Substitutions in a minibinder against a DUF2267 protein

A loop methionine stands out in the binding site of the target, a DUF2267 domain-containing protein from Cyanobacteriota. Around it lie polar loop residues and helices bearing both acidic and hydrophobic side chains. The binder is a helical protein of 93 residues.

Target sequence: MNYDQFIKTVKESGQFSDRDSAIKSTKAVLETMRERLLGDEASNLAAQLPAELGDCLRGREGQMGDNFKIEEFYTRVANREGVDIETAASHARTVMTVLSQAVSPGEFADVRVNFAKDYDELFVEVAQR

Starting binder: GIAEVYRLSDRLQALYEEVIALAERLGDEEAEEEARRGYRQLENVADRMDEAAQGPITPDDREYIRRAARIMRMVERMLKRKIRRFRRELRAR

The two are predicted to dock like this:
Amino acid sequence: MNYDQFIKTVKESGQFSDRDSAIKSTKAVLETMRERLLGDEASNLAAQLPAELGDCLRGREGQMGDNFKIEEFYTRVANREGVDIETAASHARTVMTVLSQAVSPGEFADVRVNFAKDYDELFVEVAQR
Amino acid sequence: GIAEVYRLSDRLQALYEEVIALAERLGDEEAEEEARRGYRQLENVADRMDEAAQGPITPDDREYIRRAARIMRMVERMLKRKIRRFRRELRAR
């Protein structure tokens, strides 16, 4: 899935009013994921994405990820995007769903294992397999 | 396995504390902040291991453990090199 297709899918799935809002939300979610994941896992994920999105995930190689729960995840997304937490949570679920379609099932499964049980709601809309 | 990750965590804590102490003595604020971030990130791994230890180890748990241990071994080598470098720098003053 190339950059334009990814953003279009996010915009349509999340019912964003415009492309720039979808881009901002997508990058906010990926940058927050960079902080939470094992750094080498974030780099593996970046390798399966268009360079514009992969750049949001690079730079944490050799790091073990910041320790924060799902509420702080949504807060960081909200702050980056400039929206309220409820909106950020909805956007995070949308981006995660599109991400599951854009990368190999094995890579997505590897991403998911980084997240403790409190993050299960982040994956509520992800298509199985 | 999980015991290896806990042992790695104990060793990394000691190494991060040493790097922090050396960075403070050198006045290297960037190195100090980086080491303090790494020290805090050990909690992320420890909490994930504590969750895994509450029940049978799943295939997902095994994969995380393997990846975390690989990164932690790399970090251990890097911290040991940094400590040797910082000690040389302090002696040269």

Every structure and every verdict on binding here is computed, not measured. Each mutant is compared with the baseline, the best design up to that point.

1. D61Q replaces an aspartate on binder helix 3 that makes no consistent contact with the target. Carrying D61Q, the binder is predicted to attach more firmly. Q61 grazes target V113, while binder R48 trades a backbone hydrogen bond to V113 for packing against target N114 and A116. Removing a negative charge near a partly acidic helix may help. D61Q enters the baseline.

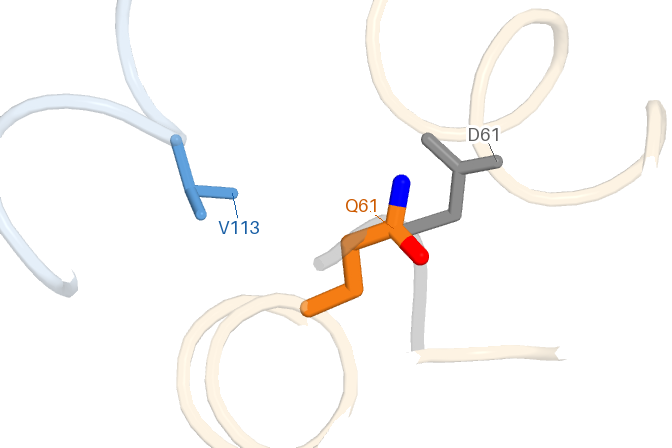
D61Q beside target V113, with the old side chain gray, the new one orange and the target blue. The close-ups each come from a single predicted structure, whose polar contacts are dashed; the text goes by what most predictions agree on, which may be fewer bonds.

2. A68G removes a helix 3 methyl group that rests against target L38. The modeled complex suggests that A68G greatly loosens binding relative to the baseline. The mutant cannot be placed reliably on the target. Glycine probably leaves a gap beside L38 and may also destabilize the helix. A68 stays.

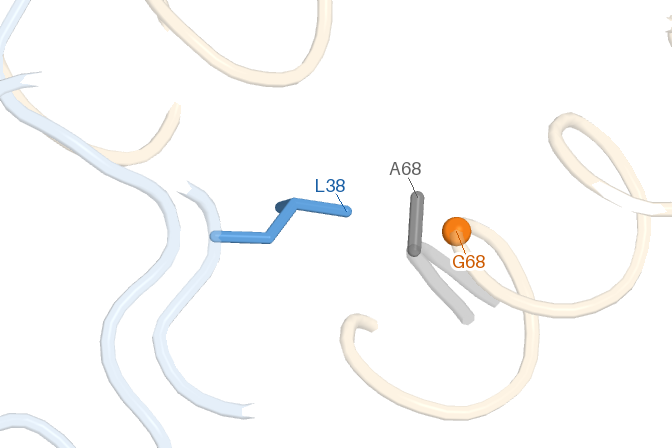
A68G laid onto the earlier design's pose, with target L38.

3. Q41R and E43K both alter helix 2. Binder Q41 hydrogen-bonds to target Q63, D66 and the M64 backbone, whereas E43 only brushes target N67. The pair leaves a much weaker predicted binder and is dropped. R41 forms a salt bridge with target D66 but sits near the positive target R60, and binder Y16, N44 and D47 lose loop contacts. A disturbed fit may outweigh the new bridge, though neither substitution is isolated.

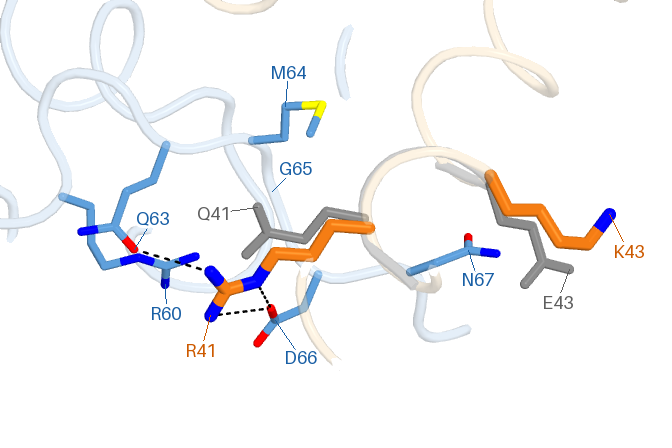
Q41R and E43K with target R60, Q63, M64, D66 and N67.

4. Y64Q and I71V shrink two helix 3 residues. Binder Y64 lies against target L38, V113 and N114, and I71 against target L38, D40 and G62. Next to the baseline, this mutant is expected to bind far worse. No dependable pose emerges. Reduced hydrophobic cover over L38 is a plausible cause, and either substitution could contribute. Neither is kept.

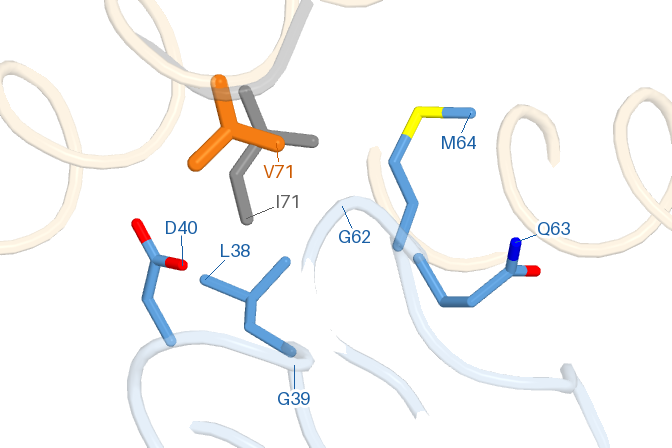
I71V laid onto the earlier design's pose, with target L38, D40, G62 and M64.

5. R48A truncates a helix 2 arginine that leans on target N114 and A116, close to the like charge of target R36. With R48A, the binder is predicted to hold the target less firmly. Alanine makes no lasting contact, so the arginine's packing appears to be worth more than any repulsion it causes. R48 stays.

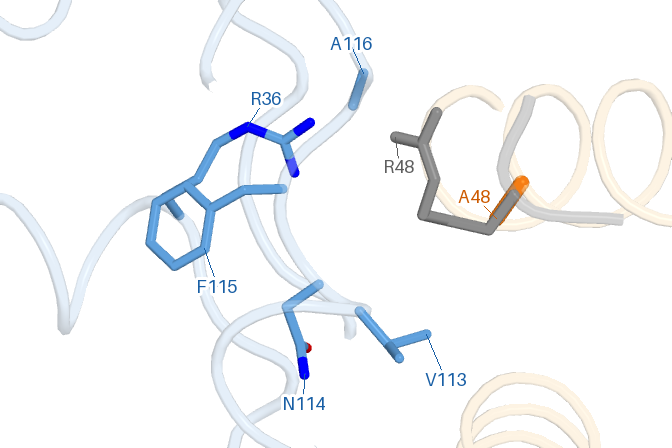
R48A with target R36, N114 and A116.

6. R48Y and Q61V replace that same arginine and the binder glutamine at the edge of target V113. Modeling suggests that together they loosen binding sharply. The pose is too uncertain to explain why. A rigid ring might fit poorly where a flexible arginine lies, but the valine could also be responsible. The baseline stands.

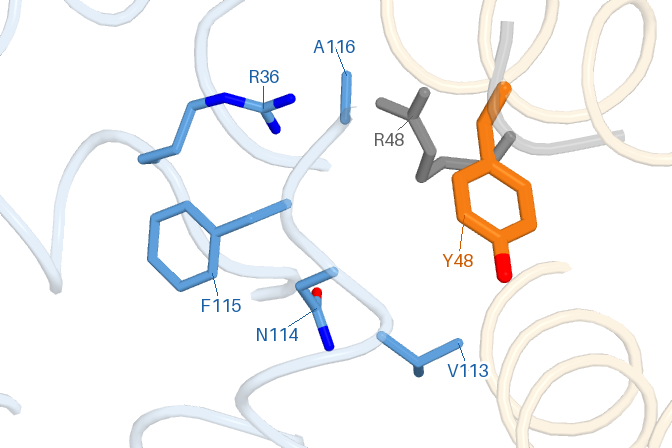
R48Y with target R36, V113, N114 and A116.

7. Q41K changes only the glutamine that hydrogen-bonds to target Q63, M64 and D66. The substitution leaves a far weaker binder in the prediction, with no trustworthy placement on the target. An amide both donates and accepts hydrogen bonds, whereas lysine only donates them and may be repelled by target R60. Q41 stays.

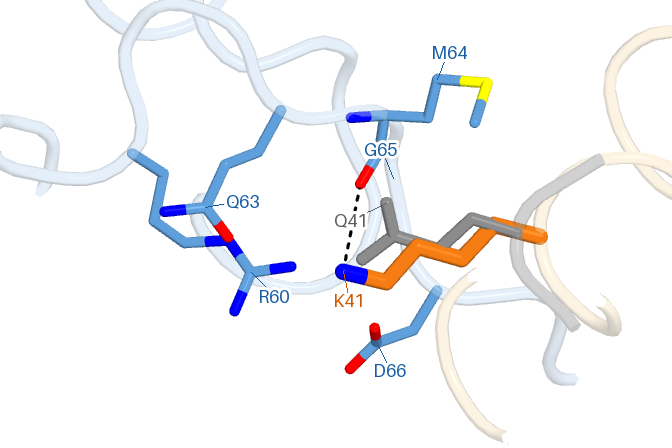
Q41K with target R60, Q63, M64 and D66.

8. E43A, on helix 2, and V75I, on helix 3, alter residues in faint contact with target N67 and G62, respectively. Compared with the baseline, the mutant is predicted to bind better. A43 remains peripheral, while the longer I75 reaches target M64. Extra cover for the methionine, alanine's preference for helices or the loss of a negative charge could each help. Both substitutions are carried forward.

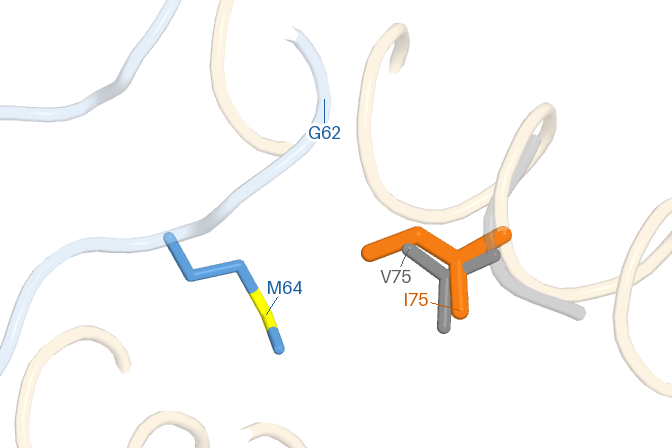
V75I with target G62 and M64.

9. Q41G strips away the binder side chain that bonds to the target loop from Q63 to D66. Carrying it, the binder is expected to attach far less firmly. G41 merely skims target M64 and G65. No charge is introduced here, so the loss likely reflects the missing hydrogen bonds and packing, perhaps along with a more flexible helix. The baseline is unchanged.

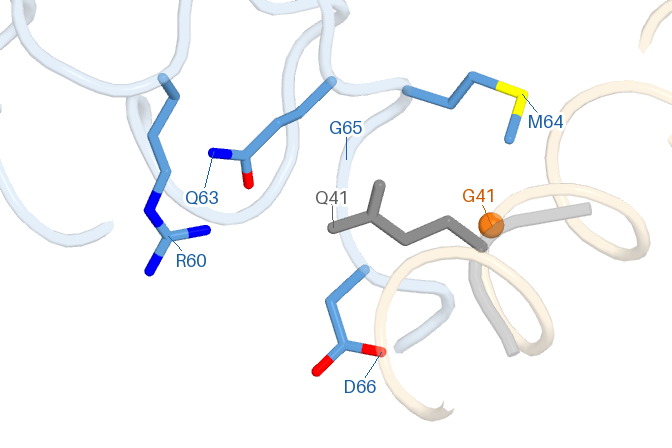
Q41G with target Q63, M64, G65 and D66.

10. D60A and E63R replace two acids on helix 3. Binder D60 rests on target A109 and V113 near the acidic D110, which binder E63 also lightly touches. The modeled complex indicates that the pair tightens binding. A60 keeps the A109 contact, and R63 lies against D110 in a salt bridge. Exchanging repulsion for attraction is the likely reason, though each substitution's share is unknown. Both join the baseline.

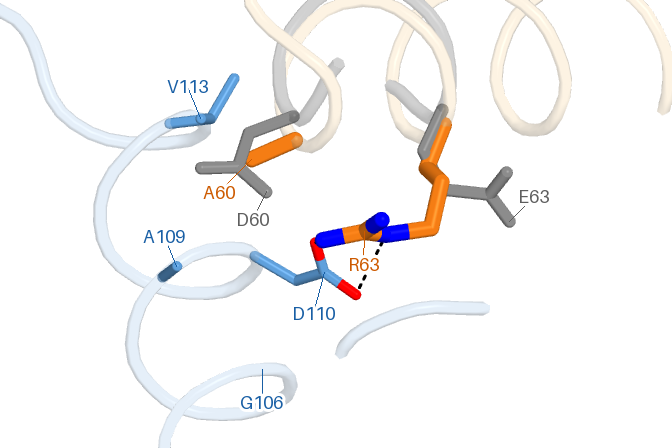
D60A and E63R with target A109, D110 and V113.

11. A43G trims the helix 2 alanine at the fringe of target N67. It leaves an equally good binder, near enough, in the prediction. G43 has the same marginal contact, suggesting that this methyl group adds little to the interface. The baseline keeps A43.

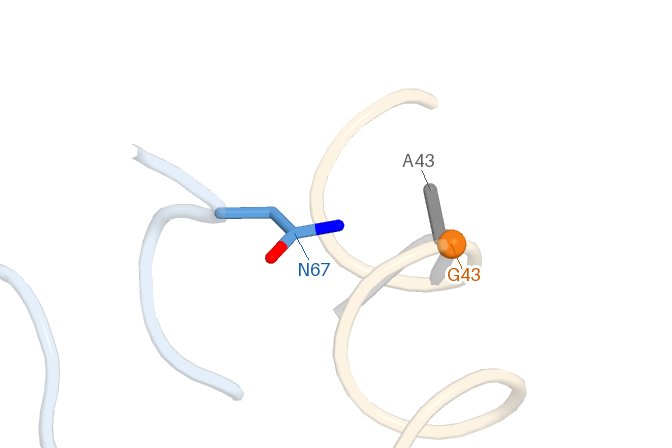
A43G with target N67.

12. Y64S and R70H remove the binder's ring over target L38, V113 and N114, along with the helix 3 arginine paired with target D40. Against the baseline, the mutant is computed to bind worse. S64 hardly reaches the ring's former partners, and H70 makes no persistent contact. Lost packing and the lost salt bridge may both matter. Neither substitution is retained.

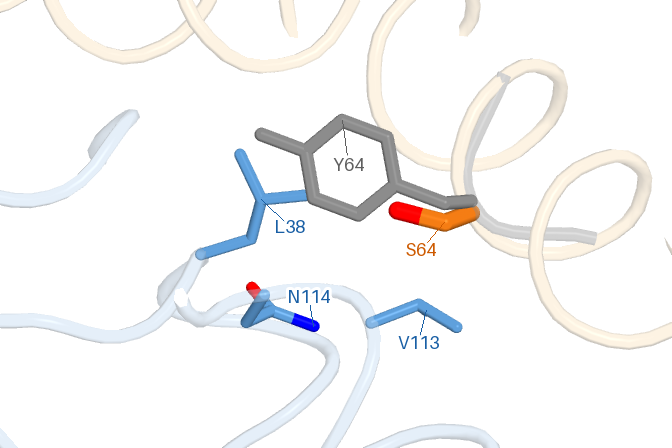
Y64S with target L38, V113 and N114.

13. Q41Y and A43Y put rings in place of the binder's loop-bonding glutamine and the alanine near target N67. With both, the binder is predicted to attach less firmly. Y41 lies along target M64 to N67 without the glutamine's hydrogen bonds, binder N44 loses its bonds to the loop backbone, and Y43 stays peripheral. Broad packing seems an incomplete replacement for the polar network. The pair is dropped.

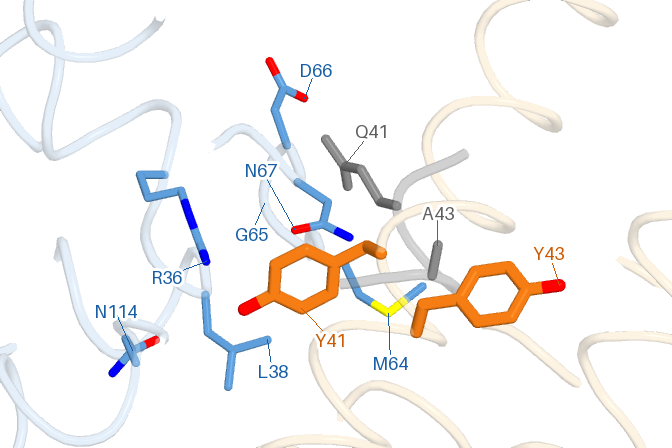
Q41Y and A43Y with target M64, G65, D66 and N67.

14. E51D shortens a helix 2 glutamate that just reaches target A116 and K117. The model suggests that E51D leaves binding essentially unchanged. D51 keeps the charge and a glancing contact with A116, so there is probably little to lose at this edge. E51 stays.

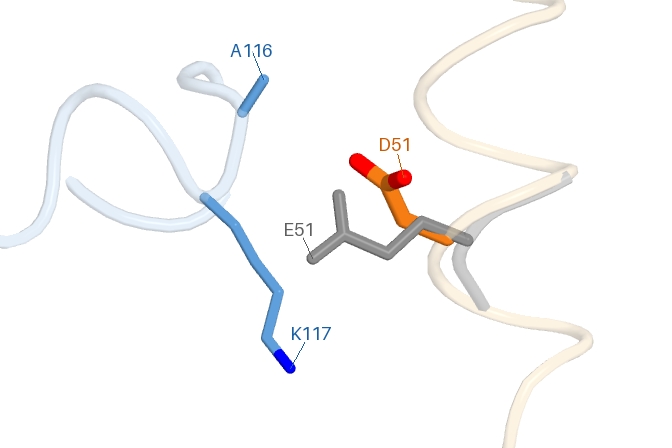
E51D with target A116 and K117.

15. R37S removes a helix 2 charge near target R60, and I75V reverses the substitution that brings binder position 75 against target M64. The pair leaves a binder of about equal predicted strength. S37 grazes target D66, and V75 retreats to light contact with target G62. Either both effects are small or they cancel. The baseline holds.

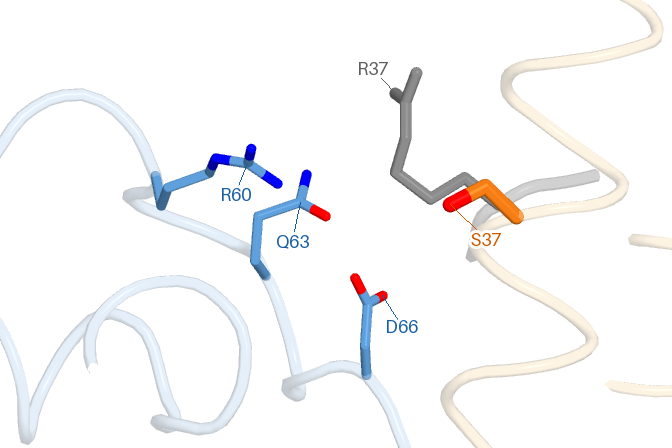
R37S with target R60, Q63 and D66.

16. N44Y and D47T alter neighboring turns of helix 2. Binder N44 hydrogen-bonds to target R36 and the M64 and G65 backbone, and D47 to target N67. Next to the baseline, this mutant is predicted to bind much worse. Y44 lies against target R36 and N67 and bonds to the N114 backbone, T47 loses touch with the target, and binder Q41 gives up its bond to target Q63. The depleted loop network probably explains the loss. Both are rejected.

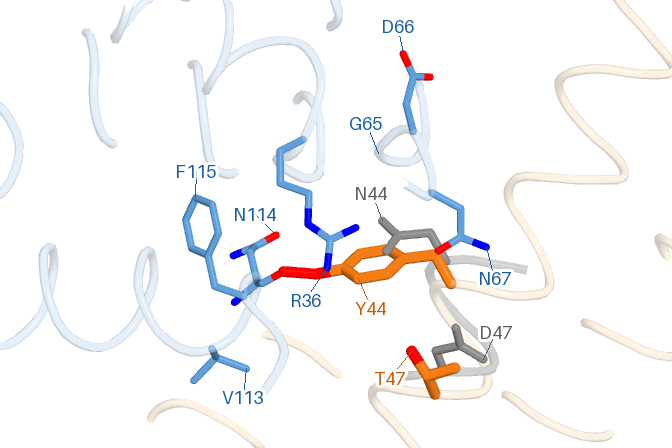
N44Y and D47T with target R36, G65, N67 and N114.

17. R37S, alone this time, replaces the binder arginine near target R60. Carrying it, the binder is expected to attach about as firmly as the baseline, which keeps R37. S37 has no regular target contact, so the like-charge pairing seems to cost little. Comparison with mutant 15 suggests that valine and isoleucine serve similarly at binder position 75, so the gain in mutant 8 cannot be assigned to V75I.

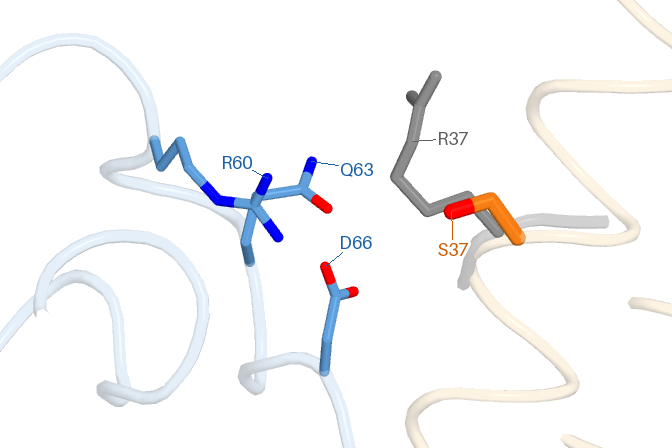
R37S with target R60, Q63 and D66.

The best design is mutant 10, which carries E43A, D60A, D61Q, E63R and V75I. It is predicted to bind far better than the starting design, and its interface is modeled with confidence.

Final binder: GIAEVYRLSDRLQALYEEVIALAERLGDEEAEEEARRGYRQLANVADRMDEAAQGPITPAQRRYIRRAARIMRMIERMLKRKIRRFRRELRAR

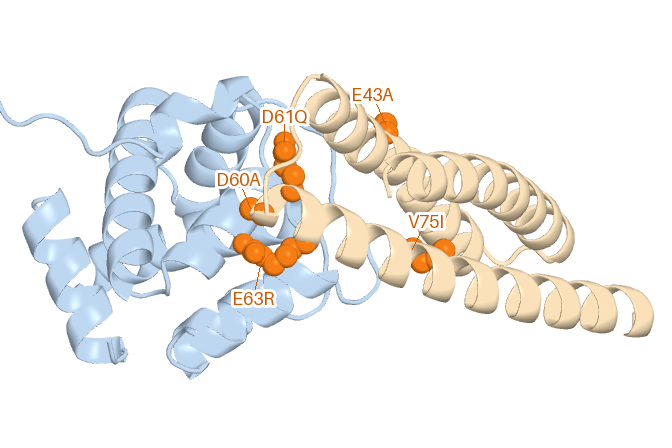
The final complex, with the target pale blue, the binder pale orange and the side chains that differ from the start as orange spheres.

The predictions favor a binder that meets the target's M64 loop with hydrogen bonds and surrounds the methionine itself with hydrophobic side chains. Binder Q41 and N44 supply amides for the loop, D47 bonds to target N67, and binder Y16, L42, V45 and I75 flank the methionine. Glutamine at 41 has the strongest support, since every mutant replacing it fares worse. Over target L38, the models prefer alanine at binder position 68 and, judging from paired substitutions, the bulky Y64 and I71. They also favor the long binder R48 against target N114 and A116.

Toward the acidic target residues D40, E41 and D110, the favored helix 3 presents arginines at 63, 67 and 70, with neutral residues at 60 and 61. Binder positions 37, 43, 51 and 75 tolerate the smaller residues tried. The predictions argue against acids facing target D110, positive charge at binder position 41, rings in place of the loop-binding amides, and smaller side chains over target L38.